# Fitting a nanobody to a Vibrio phage lytic transglycosylase

A protein surface that mixes nonpolar and charged side chains makes competing demands on a binder. Covering the nonpolar groups means fitting closely enough to exclude water, yet any charge that loses its water needs a new partner. Here the problem arises on a patch of helices and loops in phage membrane-bound lytic murein transglycosylase E from Vibrio, and the binder is a 124-residue nanobody.

Target sequence: MPPELVIAVITQESRFEAHAQSPKGAKGLMQLMDINSVGIDPFDVDSNVGRGTALLARLLNQYDDVRLALAAYNAGEGNVRKYGGIPPFKETQHYVSRVVAHYEQLK

Starting nanobody: EVQLVESGGGLVQPGGSLRLSCAASGRTSSVILMGWYRQAPGKGRELVAGINAYGSTAGYADSVKGRFTISRDNAKNTLYLQMNSLRPEDTAVYYCAFFALNPDNPSNPTYLYWGQGTLVTVSS

Folding the sequences together gives this model.
């Protein structure tokens, strides 16, 4: 897992605000949805970053492609499977583009 | 493998300033996030400020926004917390923490290193 990628994700998701919450209910530094935060306090930094990093690592291993893993992180694996790649959602496409740009800049 | 040593705590009057330092040694190449936490008497430990390992983006607890600044010295492997306009409620033990990737533990792929803490007392 490249540390630069995790840093880029955290920056894009919450800009390092530990109590960030989106209108759709994503929480904490890595913007975990409820299904990804079962058994932890999503506003606890250690737990949030640990769970979010574990999710990202699993997606990278599953897709073996940074852009697909990021699309799955943002839009969900179901949508990546449904559309056979990065879904045609403006939010997801901007998210992938911005995170990849930050990642390449930090490398 | 990362060791953290805080310094700069002390007694200060309300409205005063302190700068905390956290010197890191050991292998820091896998560090992704650094932060300052504090623990006031009778309370839990809370995140005060965080910064990425490259020093480019920082976040703050609402209670300290505009008063505290987290920064990293690129040359010294040192994390700072500049604390201005200190209030009695800022009294706490302040800890620095470094988050690093741990690829050998797939269920928790991060590891958290802590310093020993430095006491800040803001007293009128």
């Amino acid at each position: 897992m490249p540390p630069e990628l995790v840093i880029a994700v955290i920056t894009q998701e919450s800009r390092f605000e530990a109590h960030a919450q989106s209108p759709k209910g994503a929480k904490g530094l890595m913007q975990l949805m409820d299904i990804n935060s079962v058994g932890i306090d999503p506003f606890d930094v250690d737990s949030n970053v640990g769970r979010g990093t574990a999710l990202l690592a699993r997606l990278l291993n599953q897709y073996d492609d940074v852009r697909l893993a990021l699309a799955a992180y943002n839009a969900g694996e179901g949508n990546v499977r449904k559309y056979g790649g990065i879904p045609p959602f403006k939010e997801t496409q901007h998210y992938v583009s911005r995170v990849v740009a930050h990642y390449e800049q930090l490398k | 493998e990362v060791q953290l040593v805080e310094s700069g705590g002390g007694l200060v009057q309300p409205g005063g300033s302190l700068r905390l330092s956290c010197a890191a040694s050991g292998r820091t190449s896998s560090v992704i996030l650094m932060g300052w936490y504090r623990q006031a008497p009778g309370k839990g430990r809370e995140l005060v400020a965080g910064i990425n390992a490259y020093g480019s983006t920082a976040g703050y607890a609402d209670s300290v926004k505009g008063r505290f600044t987290i920064s990293r010295d690129n040359a010294k492997n040192t994390l700072y917390l500049q604390m201005n306009s200190l209030r009695p409620e800022d009294t706490a033990v302040y800890y620095c923490a470094f988050f690093a990737l741990n690829p050998d533990n797939p269920s928790n792929p991060t590891y958290l290193y802590w310093g020993q803490g430095t006491l800040v007392t803001v007293s009128s």

All structures and binding changes described here are computed predictions, not measurements. Residues are numbered sequentially along each chain, without an antibody numbering scheme. Each mutant is compared with the parent sequence, meaning the best design so far.

## p.Phe99Leu

The p.Phe99Leu variant is predicted to bind the target better. The starting nanobody cannot be placed reliably on the target, whereas the mutant docks with Leu99, in the CDR3 loop, against target Asp46 and Val49. A smaller side chain may fit where the phenyl ring does not. The edit is carried forward.

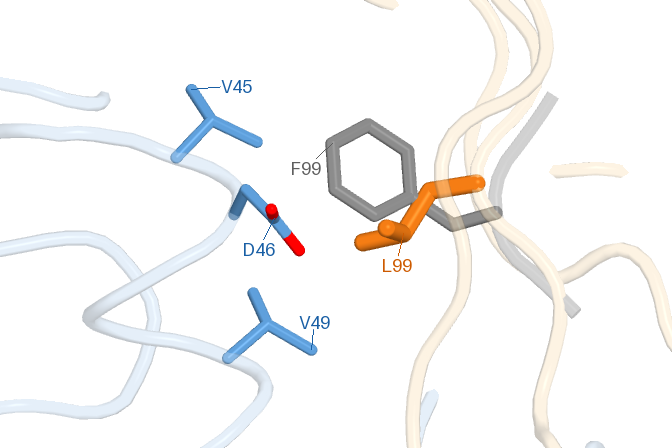
The p.Phe99Leu edit beside target Val45, Asp46 and Val49, with the old side chain gray, the new one orange and target residues blue. These views use one predicted model apiece and draw its polar contacts as dashes; the text counts only contacts that most of the models share.

## p.Leu101Pro

Given p.Leu101Pro, the binder is expected to bind far worse. In the parent sequence, CDR3 Leu101 covers target Met1, Pro3 and Val6, but the mutant has no dependable binding mode. Proline both shortens the nonpolar reach and constrains the backbone, and either could be responsible. Leu101 stays.

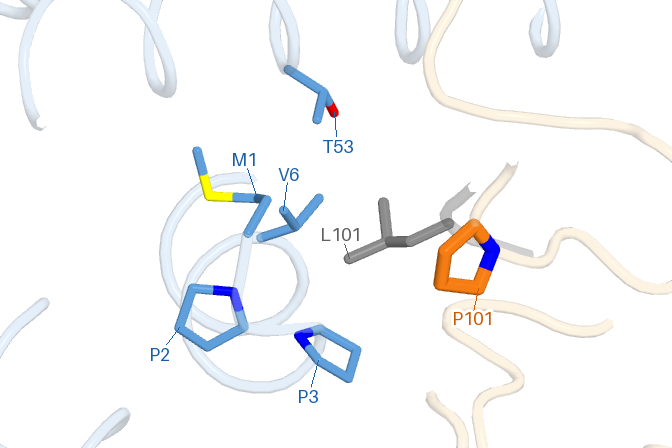
The p.Leu101Pro edit near target Met1, Pro3 and Val6.

## p.Leu33Tyr/p.Ala58Asp

The prediction for p.Leu33Tyr/p.Ala58Asp is strongly affinity-reducing. CDR1 Leu33 lies against target Ile10 and Phe16, while CDR2 Ala58 grazes target Arg15 and Phe16. No credible complex emerges after the edits. Tyrosine might crowd this nonpolar patch, or aspartate might be costly to strip of water. Both are dropped.

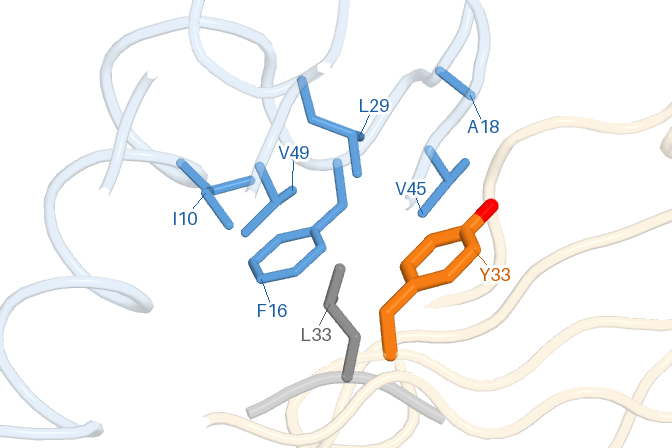
The p.Leu33Tyr edit among target Ile10, Phe16, Leu29 and Val45.

## p.Tyr54Pro/p.Leu112Thr

The binder with p.Tyr54Pro/p.Leu112Thr is predicted to bind more avidly than the parent sequence. In CDR2, Pro54 still meets target Leu106 but gives up tyrosine's hydrogen bond to target Glu4 and its packing on Glu4 and Ile7. In CDR3, Thr112 keeps leucine's contact with target Asp46 and adds a hydrogen bond.

Meanwhile, binder Thr110 loses its own hydrogen bond to that aspartate, and framework Leu47 reaches target Val45. A hydroxyl plausibly suits the carboxylate better than leucine does, although the edits cannot be credited separately. Both are kept.

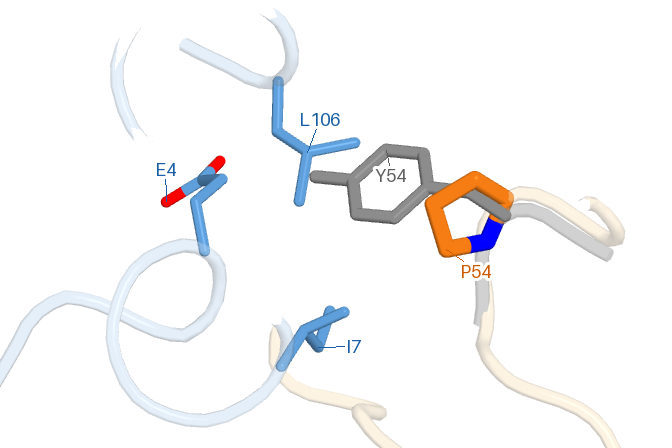
The p.Tyr54Pro edit with target Glu4, Ile7 and Leu106.

## p.Thr112Asp

The p.Thr112Asp variant is computed to bind far worse, and its position on the target becomes uncertain. Binder Thr112 hydrogen-bonds to target Asp46, so the edit probably trades a donor for repulsion between two negative charges. Threonine remains.

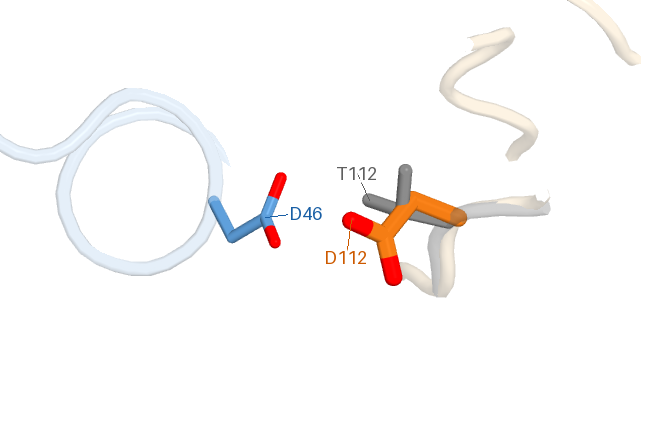
The p.Thr112Asp edit beside target Asp46.

## p.Ile32Ser/p.Ala53Ile

With p.Ile32Ser/p.Ala53Ile, binding is expected to be much weaker. CDR1 Ile32 rests on target Pro3, Val6 and Ile7, and CDR2 Ala53 brushes the same Ile7. The mutant finds no convincing placement. Small, polar serine may leave this hydrophobic patch uncovered, while isoleucine adds bulk nearby. Neither is retained.

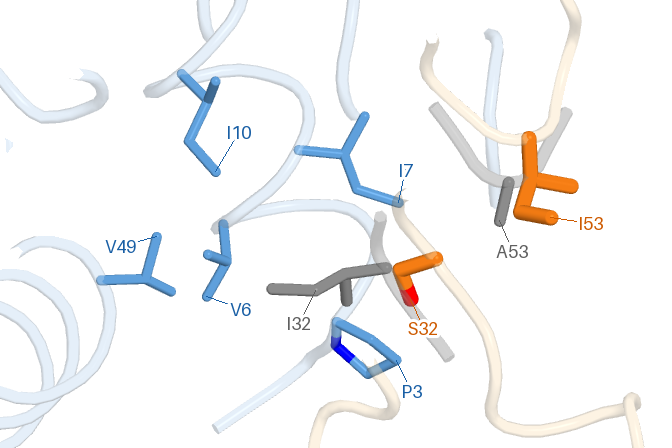
The p.Ile32Ser/p.Ala53Ile edits near target Pro3, Val6 and Ile7.

## p.Leu99Ile

The p.Leu99Ile edit is modelled as roughly affinity-neutral. Where binder Leu99 packs against target Asp46 and Val49, isoleucine only skims them and Val45. Binder Thr57 and Thr110 pick up target Thr11 and Thr53, respectively, while binder Pro109 loses target Gly50. These shifts may cancel out, and leucine stays.

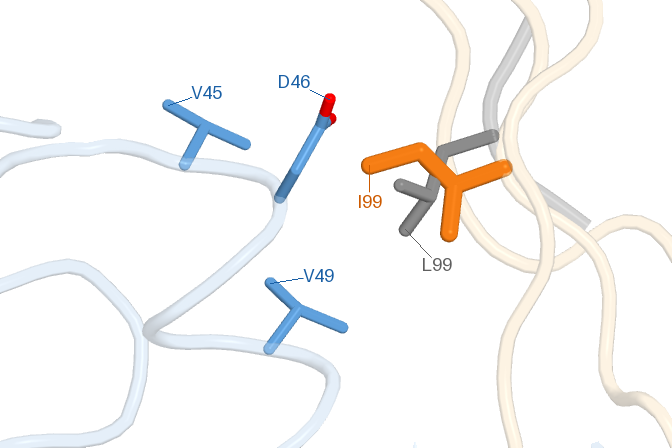
The p.Leu99Ile edit with target Val45, Asp46 and Val49.

## p.Asn52Leu/p.Thr110Ile

The binder with p.Asn52Leu/p.Thr110Ile is expected to bind about as avidly as the parent sequence. CDR2 Leu52 adds target Ile10 to asparagine's contacts with Ile7 and Phe16, and CDR3 Ile110 covers target Val49 and Gly50 as threonine does.

Binder Tyr37 gains a hydrogen bond to target Asp46, but binder Ile32, Pro54 and Thr57 lose target Val6, Leu106 and Phe16, respectively. The extra hydrocarbon seems only to redistribute contact, and the parent sequence stands.

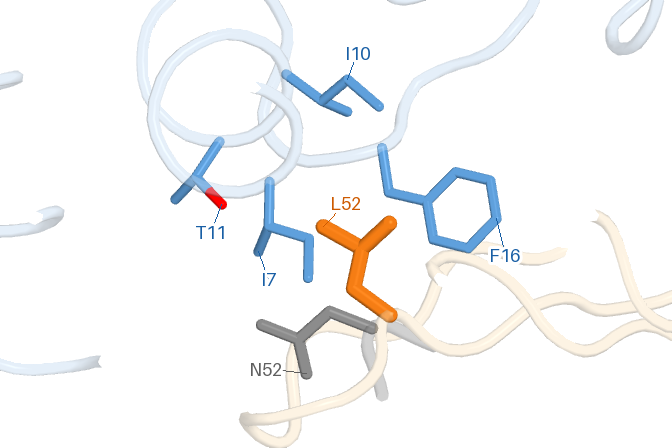
The p.Asn52Leu edit among target Ile7, Ile10, Thr11 and Phe16.

## p.Pro54Arg/p.Leu101Tyr

The p.Pro54Arg/p.Leu101Tyr variant is predicted to bind far worse, with no reliable docking. Arginine brings charge to where binder Pro54 meets target Leu106. Tyrosine brings a large ring to where binder Leu101 meets target Met1, Pro3 and Val6. Either could disturb nonpolar packing, and both are discarded.

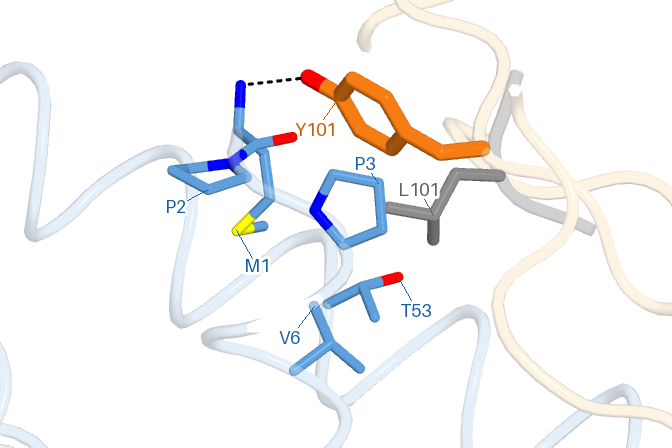
The p.Leu101Tyr edit near target Met1, Pro3 and Val6.

## p.Leu101Phe/p.Pro109Ala

If the binder is given p.Leu101Phe/p.Pro109Ala, its predicted binding falls sharply and no clear complex forms. Phenylalanine is nonpolar but may be the wrong shape for leucine's place at the target's N-terminus. Alanine removes the ring with which CDR3 Pro109 contacts target Gly50, Thr53 and Ala54, and may loosen the loop. The parent sequence is unchanged.

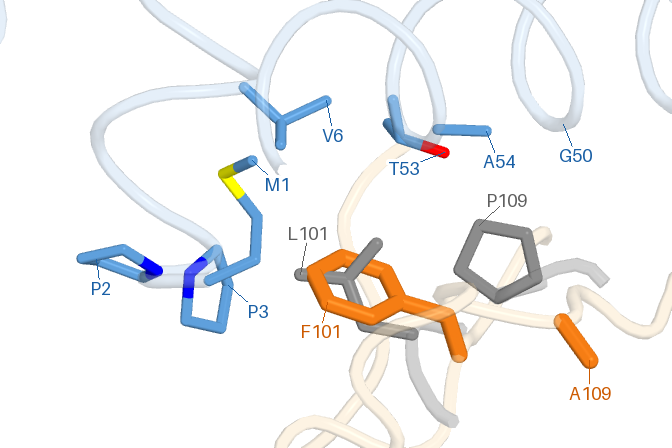
The p.Leu101Phe/p.Pro109Ala edits with target Met1, Pro3, Val6, Gly50, Thr53 and Ala54.

## p.Asn52Phe/p.Leu101Tyr

The computed effect of p.Asn52Phe/p.Leu101Tyr is strongly affinity-reducing. Aromatic rings replace binder Asn52, beside target Ile7 and Phe16, and binder Leu101, beside the target's N-terminus. The docking becomes unreliable and the pair is rejected. Every mutant with an aromatic residue at 101 fares badly, which suggests limited room, though each also carries another edit.

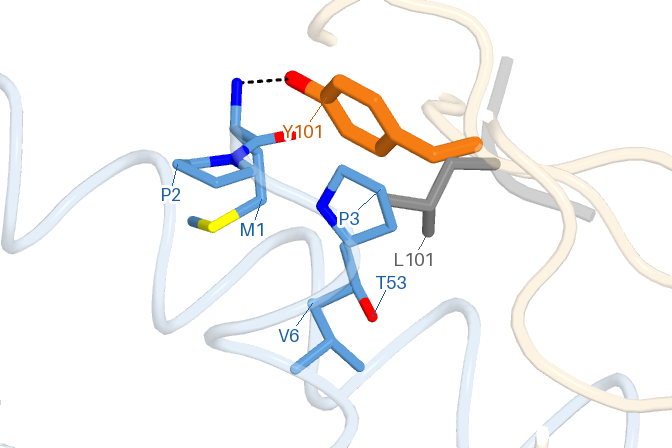
The p.Leu101Tyr edit alongside target Met1, Pro2, Pro3, Val6 and Thr53.

## p.Leu99His

The binder with p.Leu99His is predicted to bind about as avidly as the parent sequence. Histidine exchanges leucine's packing on target Asp46 and Val49 for a hydrogen bond to Asp46 and contact with target Val45, which binder Leu47 now loses. The position apparently accepts either chemistry in a medium-sized side chain. Leu99 is retained.

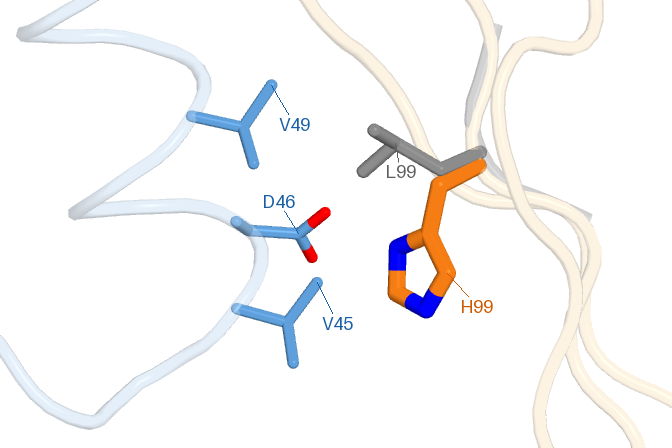
The p.Leu99His edit beside target Val45, Asp46 and Val49.

## p.Pro54Met/p.Pro109Trp

The p.Pro54Met/p.Pro109Trp variant is modelled as binding worse. Binder Met54 preserves the contact with target Leu106. Binder Trp109 keeps target Thr53 and Ala54 but trades Gly50 for Ala57, and binder Leu47 parts from target Val45. Compact proline may nestle against the helix at its glycine more easily than tryptophan, though methionine could also contribute. Neither edit is kept.

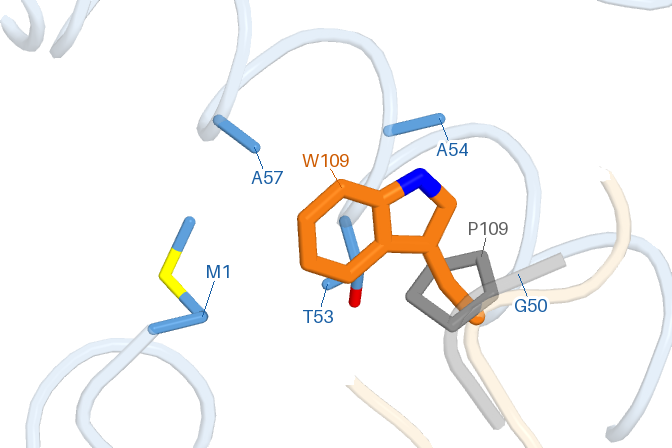
The p.Pro109Trp edit near target Gly50, Thr53, Ala54 and Ala57.

## p.Ala53Ile

Given p.Ala53Ile alone, the binder is expected to bind worse. Yet isoleucine packs on target Ile7, which alanine hardly reaches, and binder Thr57 gains target Thr11, so the contacts do not explain the loss. The decline is milder than with p.Ile32Ser/p.Ala53Ile, implying that serine does harm of its own in that pair. Alanine stays.

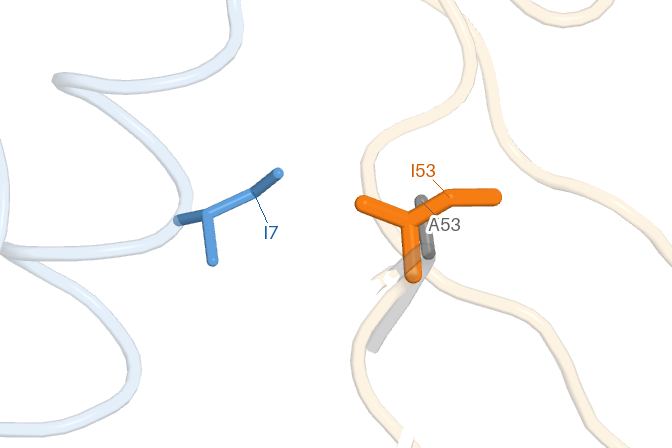
The p.Ala53Ile edit beside target Ile7.

## p.Leu33Met/p.Thr112Ser

The prediction for p.Leu33Met/p.Thr112Ser is affinity-enhancing. In this parent sequence, binder Leu33 touches only target Phe16, whereas Met33 also reaches target Leu29 and Val45. Binder Ser112 sheds threonine's packing on target Asp46 but preserves the hydrogen bond. Flexible methionine may follow the nonpolar surface better, although its share of the gain is unknown. Both edits are carried forward.

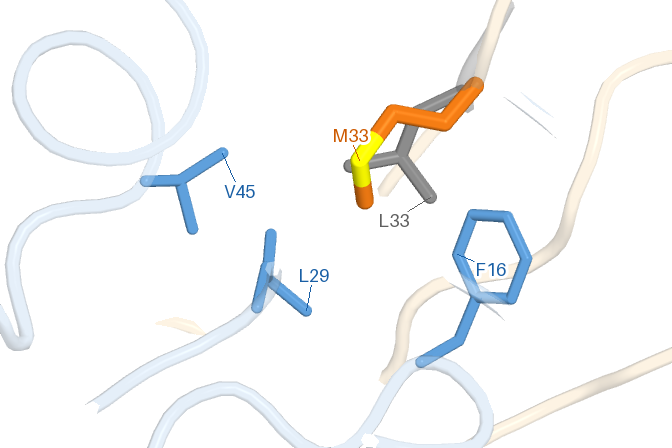
The p.Leu33Met edit with target Phe16, Leu29 and Val45.

## p.Ile32Val/p.Thr57Val

The binder with p.Ile32Val/p.Thr57Val is expected to bind more avidly than the parent sequence. Binder Ile32 here contacts target Pro3 and Ile7, and the smaller valine also meets Val6. CDR2 Val57 keeps threonine's contacts with target Arg15 and Phe16 but loses Thr11. A closer fit at 32 or a less polar group at 57 could account for the gain. Both are adopted.

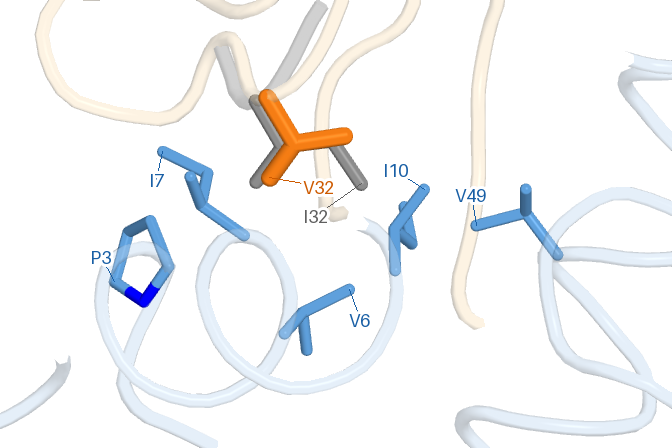
The p.Ile32Val edit among target Pro3, Val6 and Ile7.

## p.Ala53Pro

The p.Ala53Pro variant is predicted to bind better. Proline turns alanine's glancing contact with target Ile7 into packing, while binder Met33 loses target Val45. Isoleucine at 53 also packs on Ile7 yet fares worse, so the benefit may come from proline's compact shape or its restraint of CDR2. The edit is kept.

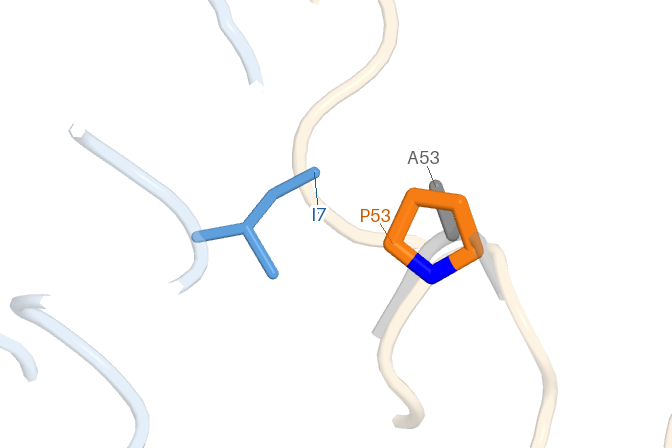
The p.Ala53Pro edit beside target Ile7.

## What this target wants from a binder

The best design overall is: EVQLVESGGGLVQPGGSLRLSCAASGRTSSVVMMGWYRQAPGKGRELVAGINPPGSVAGYADSVKGRFTISRDNAKNTLYLQMNSLRPEDTAVYYCAFLALNPDNPSNPTYSYWGQGTLVTVSS

It carries p.Ile32Val/p.Leu33Met/p.Ala53Pro/p.Tyr54Pro/p.Thr57Val/p.Phe99Leu/p.Leu112Ser. Its interface is modelled with confidence, and it is predicted to bind far better than the starting nanobody.

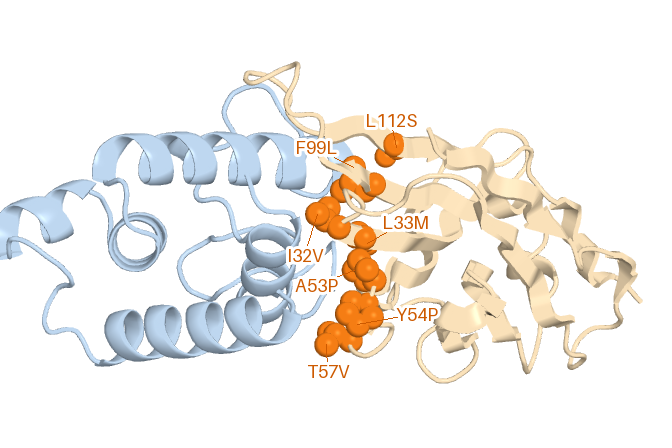
The final complex, with the target pale blue, the binder pale orange and side chains that differ from the start as orange spheres.

The predictions favor nonpolar side chains of modest size over most of this site. Binder Val32, Pro53 and Leu101 together cover target Met1, Pro3, Val6 and Ile7. Binder Met33, Asn52 and Val57 gather around target Phe16, while binder Leu99, Pro109 and Thr110 follow the target helix from Asp46 to Ala54. Position 99 also tolerates isoleucine or histidine.

The target's acidic groups are met by polar partners. A small hydroxyl-bearing residue at binder position 112 hydrogen-bonds to target Asp46, and framework Lys65 forms a salt bridge with target Glu17, though no edit tests its importance.

The predictions argue most directly against aspartate at binder position 112, proline at 101, phenylalanine at 99, isoleucine at 53 and serine at 32. Aromatic rings at 33, 52, 101 and 109 also look risky, but that evidence comes only from paired edits. Extra bulk or contact does not by itself improve predicted binding, which seems to depend more on how well each side chain fits.